Interviewer: The target is a response regulator from Aquabacterium sp., with this sequence: MADRPTIVSGLTTAPALLDPAAVASPSAPEPGAGVGAEAANVEARRRVEGAVQVLLIEDLPRVQQILRDVVEEPSLYEVCAVADGEAQAIADFDRLQPHAVIIDLKLRQGSGLGFLQAVRARKLAVQPLLIVITNHALPVLETACRQAGADHFLDKSRDLGRLRGLMDQAFGRA

The starting minibinder is: MSPEERERLYRRQERELMVKLRAALDAMARDGDITEEDAEDMMRTMRRTFEANQEERAAARAQ

In silico complex, binder last:
């Protein structure tokens, strides 16, 4: 059995306290710790009867219409409200209990990041699907959004066509 | 790694992210993509997010 080649690891130069997997995302859920909660979210989303209720958070009317056109599909997806600011989005979220939220970071009032944190603070047993779509798809902003609870982070100029597929996958409509 | 060492690592990562985030938001404000007030609000929001994460980790360790 001892035919395993002995790899000499005497060239260890990395600091002993750093684990690249542990430092990649400072507050990302541990895979094992999040498995049950993620499975519960998947199951709950697959059980949505009728049209998935979608909240759009976007302050530019032309973009609001584009997002509605991408998202809406009779009997499958319905845009239940459009908010152009953080406070309005939180109020609409609480009132309508949407299954999914499409979130632009820059808003007329507040930010999509503030909205994400507000939803996080509610500590919901079943999380809505939270998709950020932004003109500023920088890695540091993606990390911040994911730390605040975003499920996906999309570039508005390149990734708009991915939006429907992500929703279909999450809600079992593929 | 001990729970205490892991927590120190997480807090360092959070501080490093905040430095990078500050730089990115300041650049966006200089370019006119957001206002200075927007940048400050987003920084404040992320600070609250990390505080919540820290509390959640502490609660998990107490169990």
């Amino acid at each position: 059995m001892a035919d395993r080649p002995t790899i000499v690891s005497g060239l260890t130069t990395a600091p002993a306290l750093l684990d690249p997997a542990a430092v990649a995302s400072p507050s990302a859920p541990e895979p094992g710790a999040g498995v049950g909660a993620e499975a519960a979210n998947v199951e709950a989303r697959r059980r949505v009867e009728g049209a998935v209720q979608v909240l759009l958070i976007e302050d530019l009317p032309r973009v609001q219409q584009i997002l509605r056109d991408v998202v809406e599909e009779p009997s499958l997806y319905e845009v239940c409200a459009v908010a152009d600011g953080e406070a309005q989005a939180i109020a609409d979220f609480d009132r309508l209990q949407p299954h999914a939220v499409i979130i632009d970071l820059k808003l007329r009032q507040g930010s999509g990041l503030g909205f994400l944190q507000a939803v996080r603070a509610r500590k919901l047993a079943v999380q809505p699907l939270l998709i950020v779509i932004t003109n500023h798809a920088l890695p540091v902003l993606e990390t911040a959004c994911r730390q605040a609870g975003a499920d996906h982070f999309l570039d508005k100029s390149r990734d708009l066509g991915r939006l429907r597929g992500l929703m279909d996958q999450a809600f079992g409509r593929a | 790694m001990s729970p205490e060492e892991r927590e120190r690592l997480y807090r360092r990562q959070e501080r490093e992210l905040m430095v990078k985030l500050r730089a990115a938001l300041d650049a966006m404000a200089r370019d006119g993509d957001i206002t200075e007030e927007d940048a400050e609000d987003m920084m404040r929001t992320m600070r609250r997010t990390f505080e919540a994460n820290q509390e959640e980790r502490a609660a998990a360790r107490a169990q």

Designer: All the structures and binding effects here come from computation, not measurement.

Interviewer: Does Ala24Ser/Arg48Ala/Arg57Trp make the starting design a better predicted binder?

Designer: No, a far worse one. On the binder's first helix, position 24 still only grazes the target's Leu138 and Val140. On its second, position 48 stays marginal, while Trp57 reaches the target's Pro31. The binder moves, and its Asn53 loses a hydrogen bond to the target's Gln147. No single substitution can be blamed.

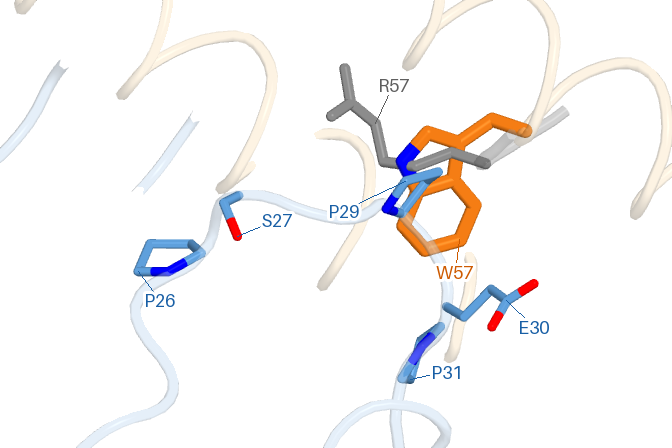
Arg57Trp near the target's Pro26, Ser27 and Pro31, with the old side chain gray, the new one orange and target residues blue. These views use one predicted model apiece and draw its polar contacts as dashes; the discussion ignores those that don't recur across predictions.

Interviewer: Does the Glu5Ser/Leu21Ile/Asp33Tyr candidate lose predicted affinity?

Designer: Yes, affinity is lost. Position 5 has no lasting contact either way. Ile21 meets the target's Val140 and Ala144 as leucine does, and Tyr33, in the binder's loop, still meets the target's His136. The binder repositions, but these unchanged partners don't explain the loss.

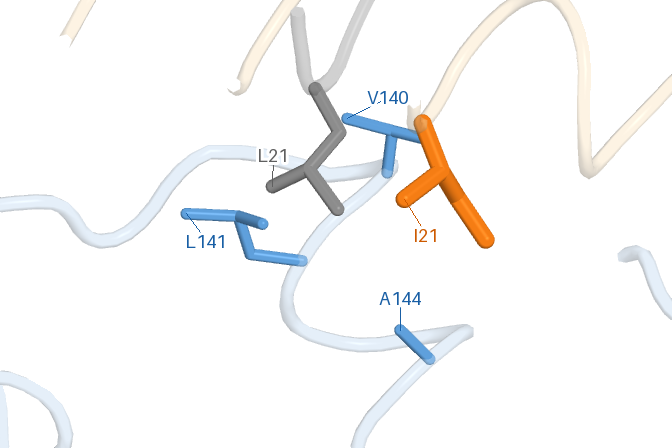
Leu21Ile beside the target's Val140, Leu141 and Ala144.

Interviewer: Would Met28Ala likely compromise the binder's hold?

Designer: Yes, severely, by prediction. Met28 extends from the first helix to the target's His136 and Leu141, and with alanine the binder cannot be placed reliably. A lone methyl group probably falls short of that surface.

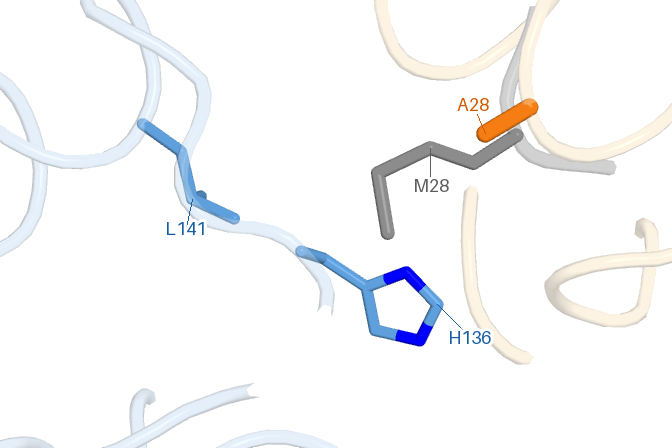
Met28Ala beside the target's His136 and Leu141.

Interviewer: Does Gln13Arg/Phe50Ala/Glu56Gln improve predicted binding?

Designer: No, it is much worse. Position 13 loses the target's Pro26, and position 50 loses its Gln147. Removing the charge at 56 reduces a salt bridge with the target's Arg120 to a hydrogen bond. Any of these could contribute.

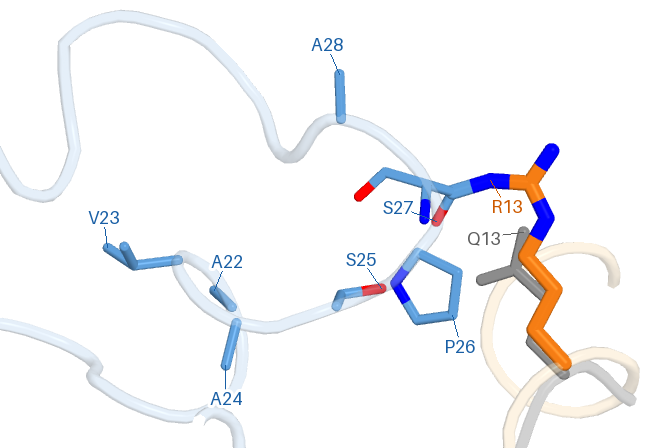
Gln13Arg near the target's stretch from Ala22 to Ala28.

Interviewer: Is Tyr10Met/Met42Tyr/Phe50Glu expected to cost affinity?

Designer: Yes, a great deal. Met10 gives up tyrosine's contact with the target's Pro26 and its hydrogen bond to Glu30. Tyr42, on the second helix, keeps the target's Ser111 but trades Leu113 for Leu105, and Glu50 only brushes its Gln147. Losing nonpolar contact in several places may be the trouble.

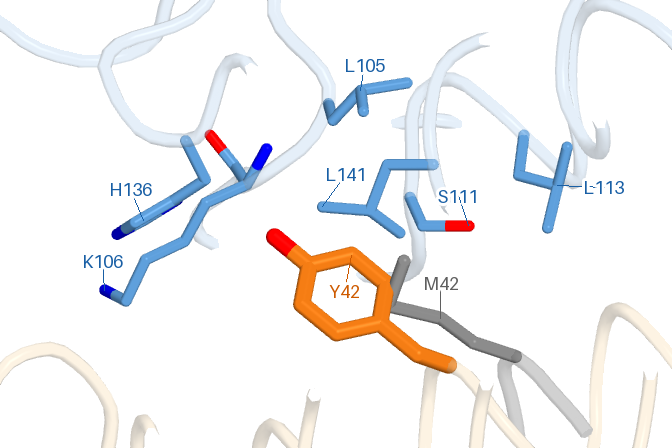
Met42Tyr among the target's Leu105, Ser111 and Leu113.

Interviewer: Would Glu5Asp/Leu21Ala/Phe50Trp likely weaken the hold?

Designer: Yes, the predicted hold is far weaker, and no dependable arrangement emerges. Shrinking Leu21 could leave a gap against the target's Val140 and Ala144, while tryptophan could crowd its Gln147. Position 5 has no contact to lose, but the effects can't be separated.

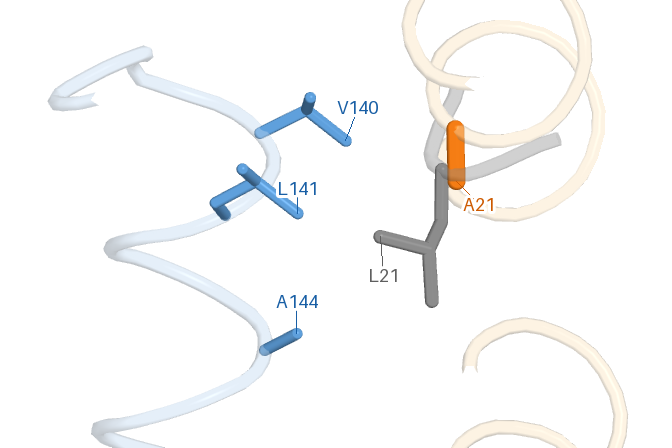
Leu21Ala beside the target's Val140, Leu141 and Ala144.

Interviewer: Does Asp33Asn make a better binder in the predictions?

Designer: Yes, and it becomes the running best. This loop residue rests against the target's His136 before and after, though the binder adjusts its position. Asparagine keeps the size and drops the charge, but the contacts don't reveal why that helps.

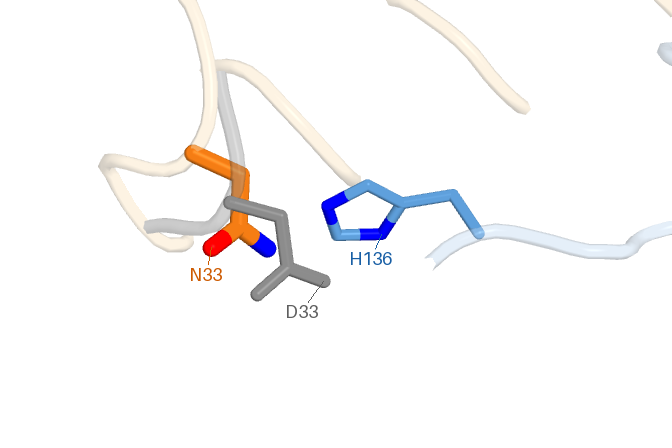
Asp33Asn beside the target's His136.

Interviewer: With Asn33 in place, does Met42Leu lose predicted affinity?

Designer: Yes, heavily. Met42 lies against the target's Ser111 and Leu113, whereas the leucine candidate has no trustworthy placement. Both side chains are nonpolar, so methionine's longer, flexible, unbranched shape is probably what fits.

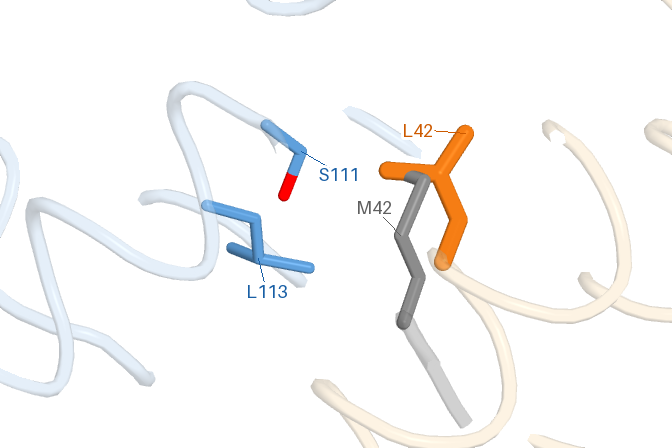
Met42Leu beside the target's Ser111 and Leu113.

Interviewer: Would Lys20Gln likely loosen the hold?

Designer: Unlikely; the hold probably stays the same. Either side chain only skims the target's Val140 from the first helix, so the charge seems dispensable. The running best is unchanged.

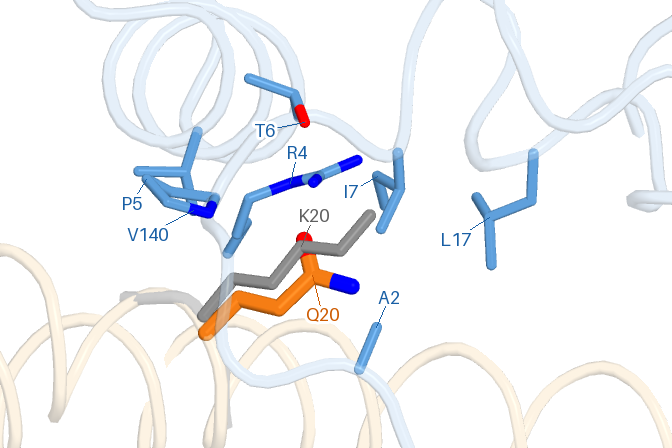
Lys20Gln with the target's Val140 and nearby N-terminal residues.

Interviewer: Does Asp38Glu strengthen predicted binding?

Designer: No, it's about the same, and it isn't kept. Asp38, on the second helix, has no stable partner, while the longer glutamate forms a salt bridge with the target's Lys106. Such a pair may do little more than repay the cost of shedding water.

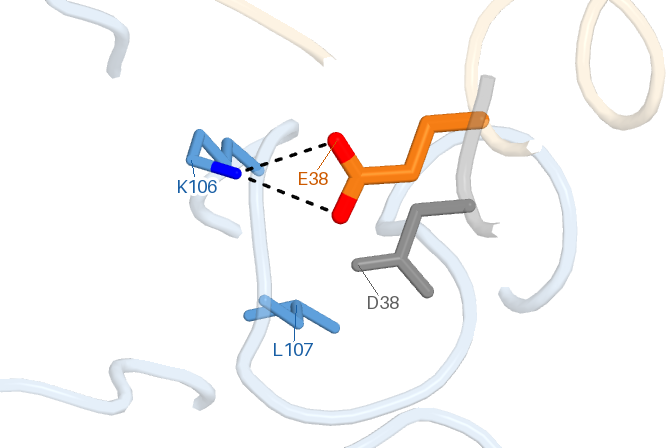
Asp38Glu near the target's Lys106 and Leu107.

Interviewer: Does the Thr49Tyr candidate lose computed affinity?

Designer: Yes, by a wide margin. Thr49, on the second helix, touches the target's Ala148. Tyrosine instead reaches Leu113, Gln117 and Ala144, and hydrogen-bonds to the Ala144 backbone. But the binder is displaced, and its Met28 and Asn33 both leave the target's His136. The ring seems too bulky to fit without disturbing distant contacts.

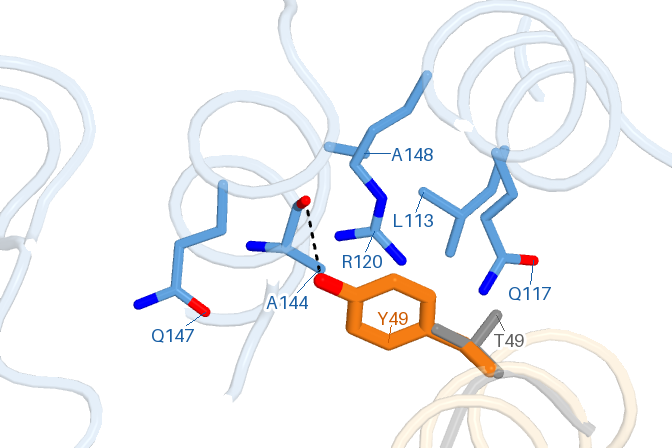
Thr49Tyr near the target's Leu113, Gln117, Ala144 and Ala148, with the old binder overlaid on the new pose.

Interviewer: Would Lys20Gln/Asn33Asp/Thr49Val likely compromise the hold?

Designer: Unlikely; it would probably tighten, making this the running best. Gln20 sits more firmly against the target's Val140, and the restored Asp33 hydrogen-bonds to its His136. Val49 keeps the target's Ala148 and adds Gln117 and Gln147. Swapping threonine's hydroxyl for a methyl plausibly suits this spot without adding bulk, although valine's share of the gain isn't isolated.

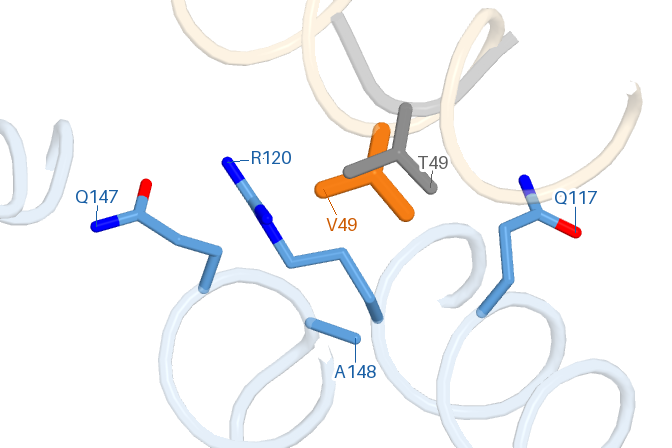
Thr49Val among the target's Gln117, Gln147 and Ala148.

Interviewer: On that background, does Asp33His/Thr45Gln/Glu56Tyr make a better predicted binder?

Designer: No, a worse one. His33 touches the target's His136 without the hydrogen bond. Gln45 keeps the target's Leu113 but exchanges Gln117 for Gly114. Tyr56 abandons the Arg120 salt bridge for the target's Pro29, Glu30 and Pro31. The new contacts may not make up for the lost polar pairings.

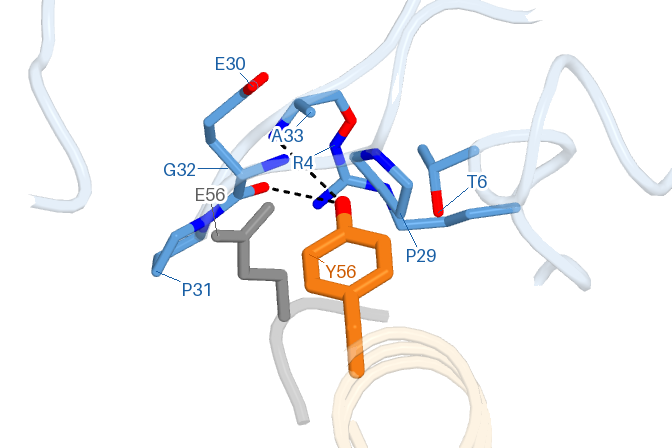
Glu56Tyr near the target's Pro29, Glu30 and Pro31.

Interviewer: Is Arg12Tyr/Gln13Asn/Gln20Ile predicted to lose affinity?

Designer: Yes, a lot. Position 12, previously without a partner, now meets the target's Val140 and Thr143. Asn13 loses a faint contact with the target's Val23, and Ile20 retains Val140. The binder's Arg8 also gains a salt bridge to the target's Glu142, suggesting that the first helix sits differently, perhaps less favorably.

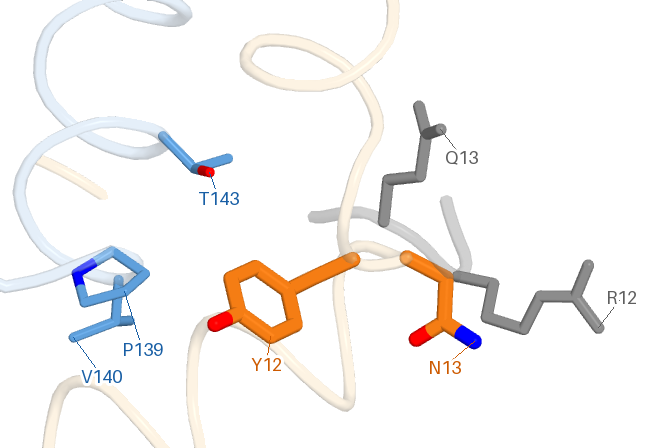
Arg12Tyr/Gln13Asn near the target's Pro139, Val140 and Thr143, with the old binder overlaid on the new pose.

Interviewer: Would Asn53Lys likely weaken the hold?

Designer: Unlikely; the modelled hold tightens, and this becomes the running best. Asn53, on the second helix, hydrogen-bonds to the target's Arg120 and Gln147. Lysine lies along both and bonds to the Gln147 backbone, while the binder's Leu21 gains contact with the target's Ala144. That fit apparently outweighs putting a positive charge near Arg120.

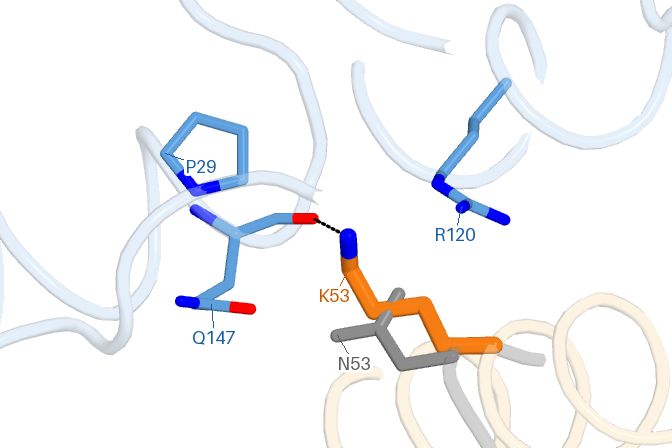
Asn53Lys beside the target's Arg120 and Gln147.

Interviewer: With Lys53 retained, does Ile34Glu improve predicted binding?

Designer: No, it worsens it. Ile34, in the loop, leans against the target's Lys106, and glutamate forms a salt bridge there instead. However, the binder's Leu21 loses the target's Ala144, and its Met28 loses Leu141. Isoleucine may help support that nonpolar arrangement.

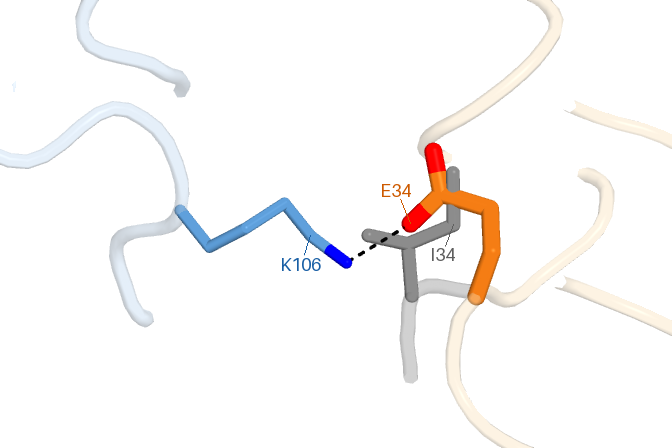
Ile34Glu beside the target's Lys106.

Interviewer: Does the Arg48Ser candidate lose predicted affinity?

Designer: No, affinity is essentially preserved, and the running best stands. Both residues make only glancing contact with the target's Gln117, so this second-helix position seems to contribute little.

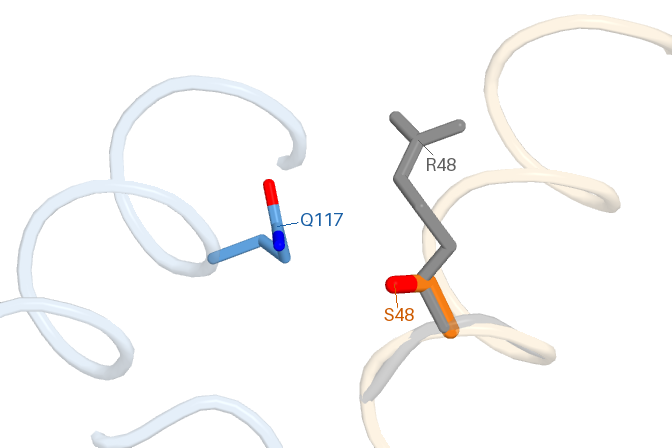
Arg48Ser near the target's Gln117, with the old binder overlaid on the new pose.

Interviewer: Would Ala52Gln likely compromise the hold?

Designer: Unlikely; it probably stays about the same, so alanine remains. Alanine hardly reaches the target's Arg120, whereas glutamine lies against it and hydrogen-bonds to its side chain and backbone. Those bonds may merely replace ones to water.

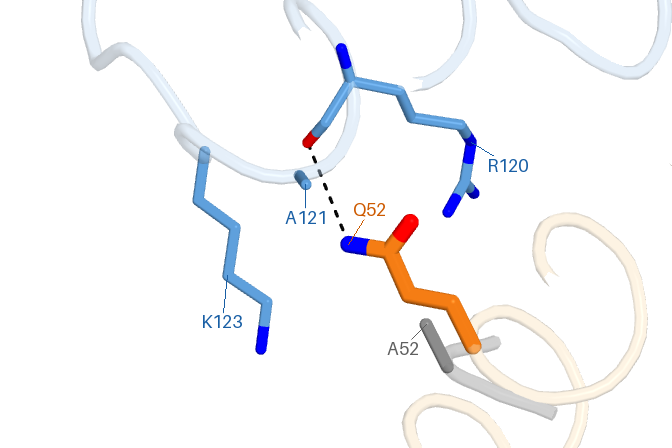
Ala52Gln near the target's Arg120, Ala121 and Lys123.

Interviewer: Does Leu21Glu make a better predicted binder?

Designer: No, a far worse one, with no credible bound position. Leu21 covers the target's Val140 and Ala144, and burying a carboxylate against that nonpolar patch is probably costly.

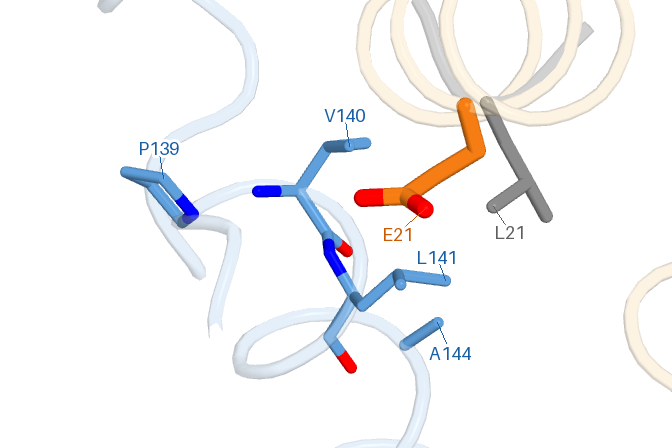
Leu21Glu near the target's Val140, Leu141 and Ala144, with the variant overlaid on the earlier design's pose.

Interviewer: Which design comes out best overall?

Designer: The one carrying Lys20Gln/Thr49Val/Asn53Lys, with position 33 back at aspartate. It is predicted to bind far better than the start, with a confidently modelled interface. Its sequence is: MSPEERERLYRRQERELMVQLRAALDAMARDGDITEEDAEDMMRTMRRVFEAKQEERAAARAQ

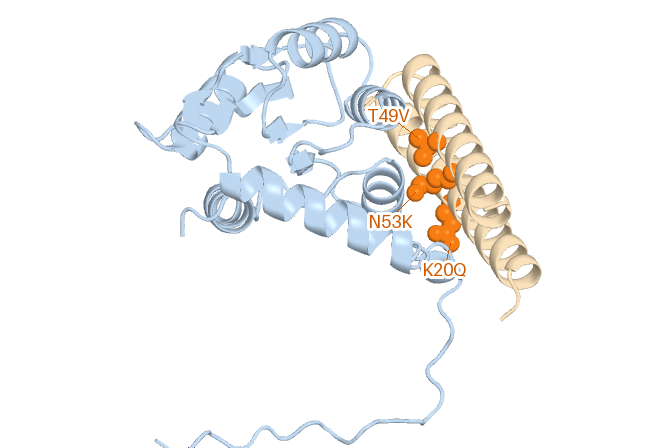
The whole final complex, with the target pale blue, the binder pale orange and side chains that differ from the start as orange spheres.

Interviewer: What does this target want from a binder?

Designer: The predictions favor a closely fitted nonpolar center. The binder's Leu17 and Leu21 cover the target's helix around Val140, Thr143 and Ala144. Met28 reaches the target's His136 and Leu141, and Met42 and Met46 meet its Leu113. Single substitutions give the clearest evidence for leucine at 21 and methionine at 28 and 42.

Around that center, they favor a compact residue such as valine at 49, isoleucine at 34, and lysine at 53 against the target's Arg120 and Gln147. Aspartate or asparagine suits position 33. Phe50 and the Glu56 salt bridge look worth keeping, though both change only in combinations. Positions 20, 38, 48 and 52 appear more tolerant.

They disfavor charge at 21, truncation at 28, branching at 42 and a large ring at 49. Extra salt bridges or hydrogen bonds at the rim bring no predicted gain on their own, and are best avoided if they cost nonpolar contact.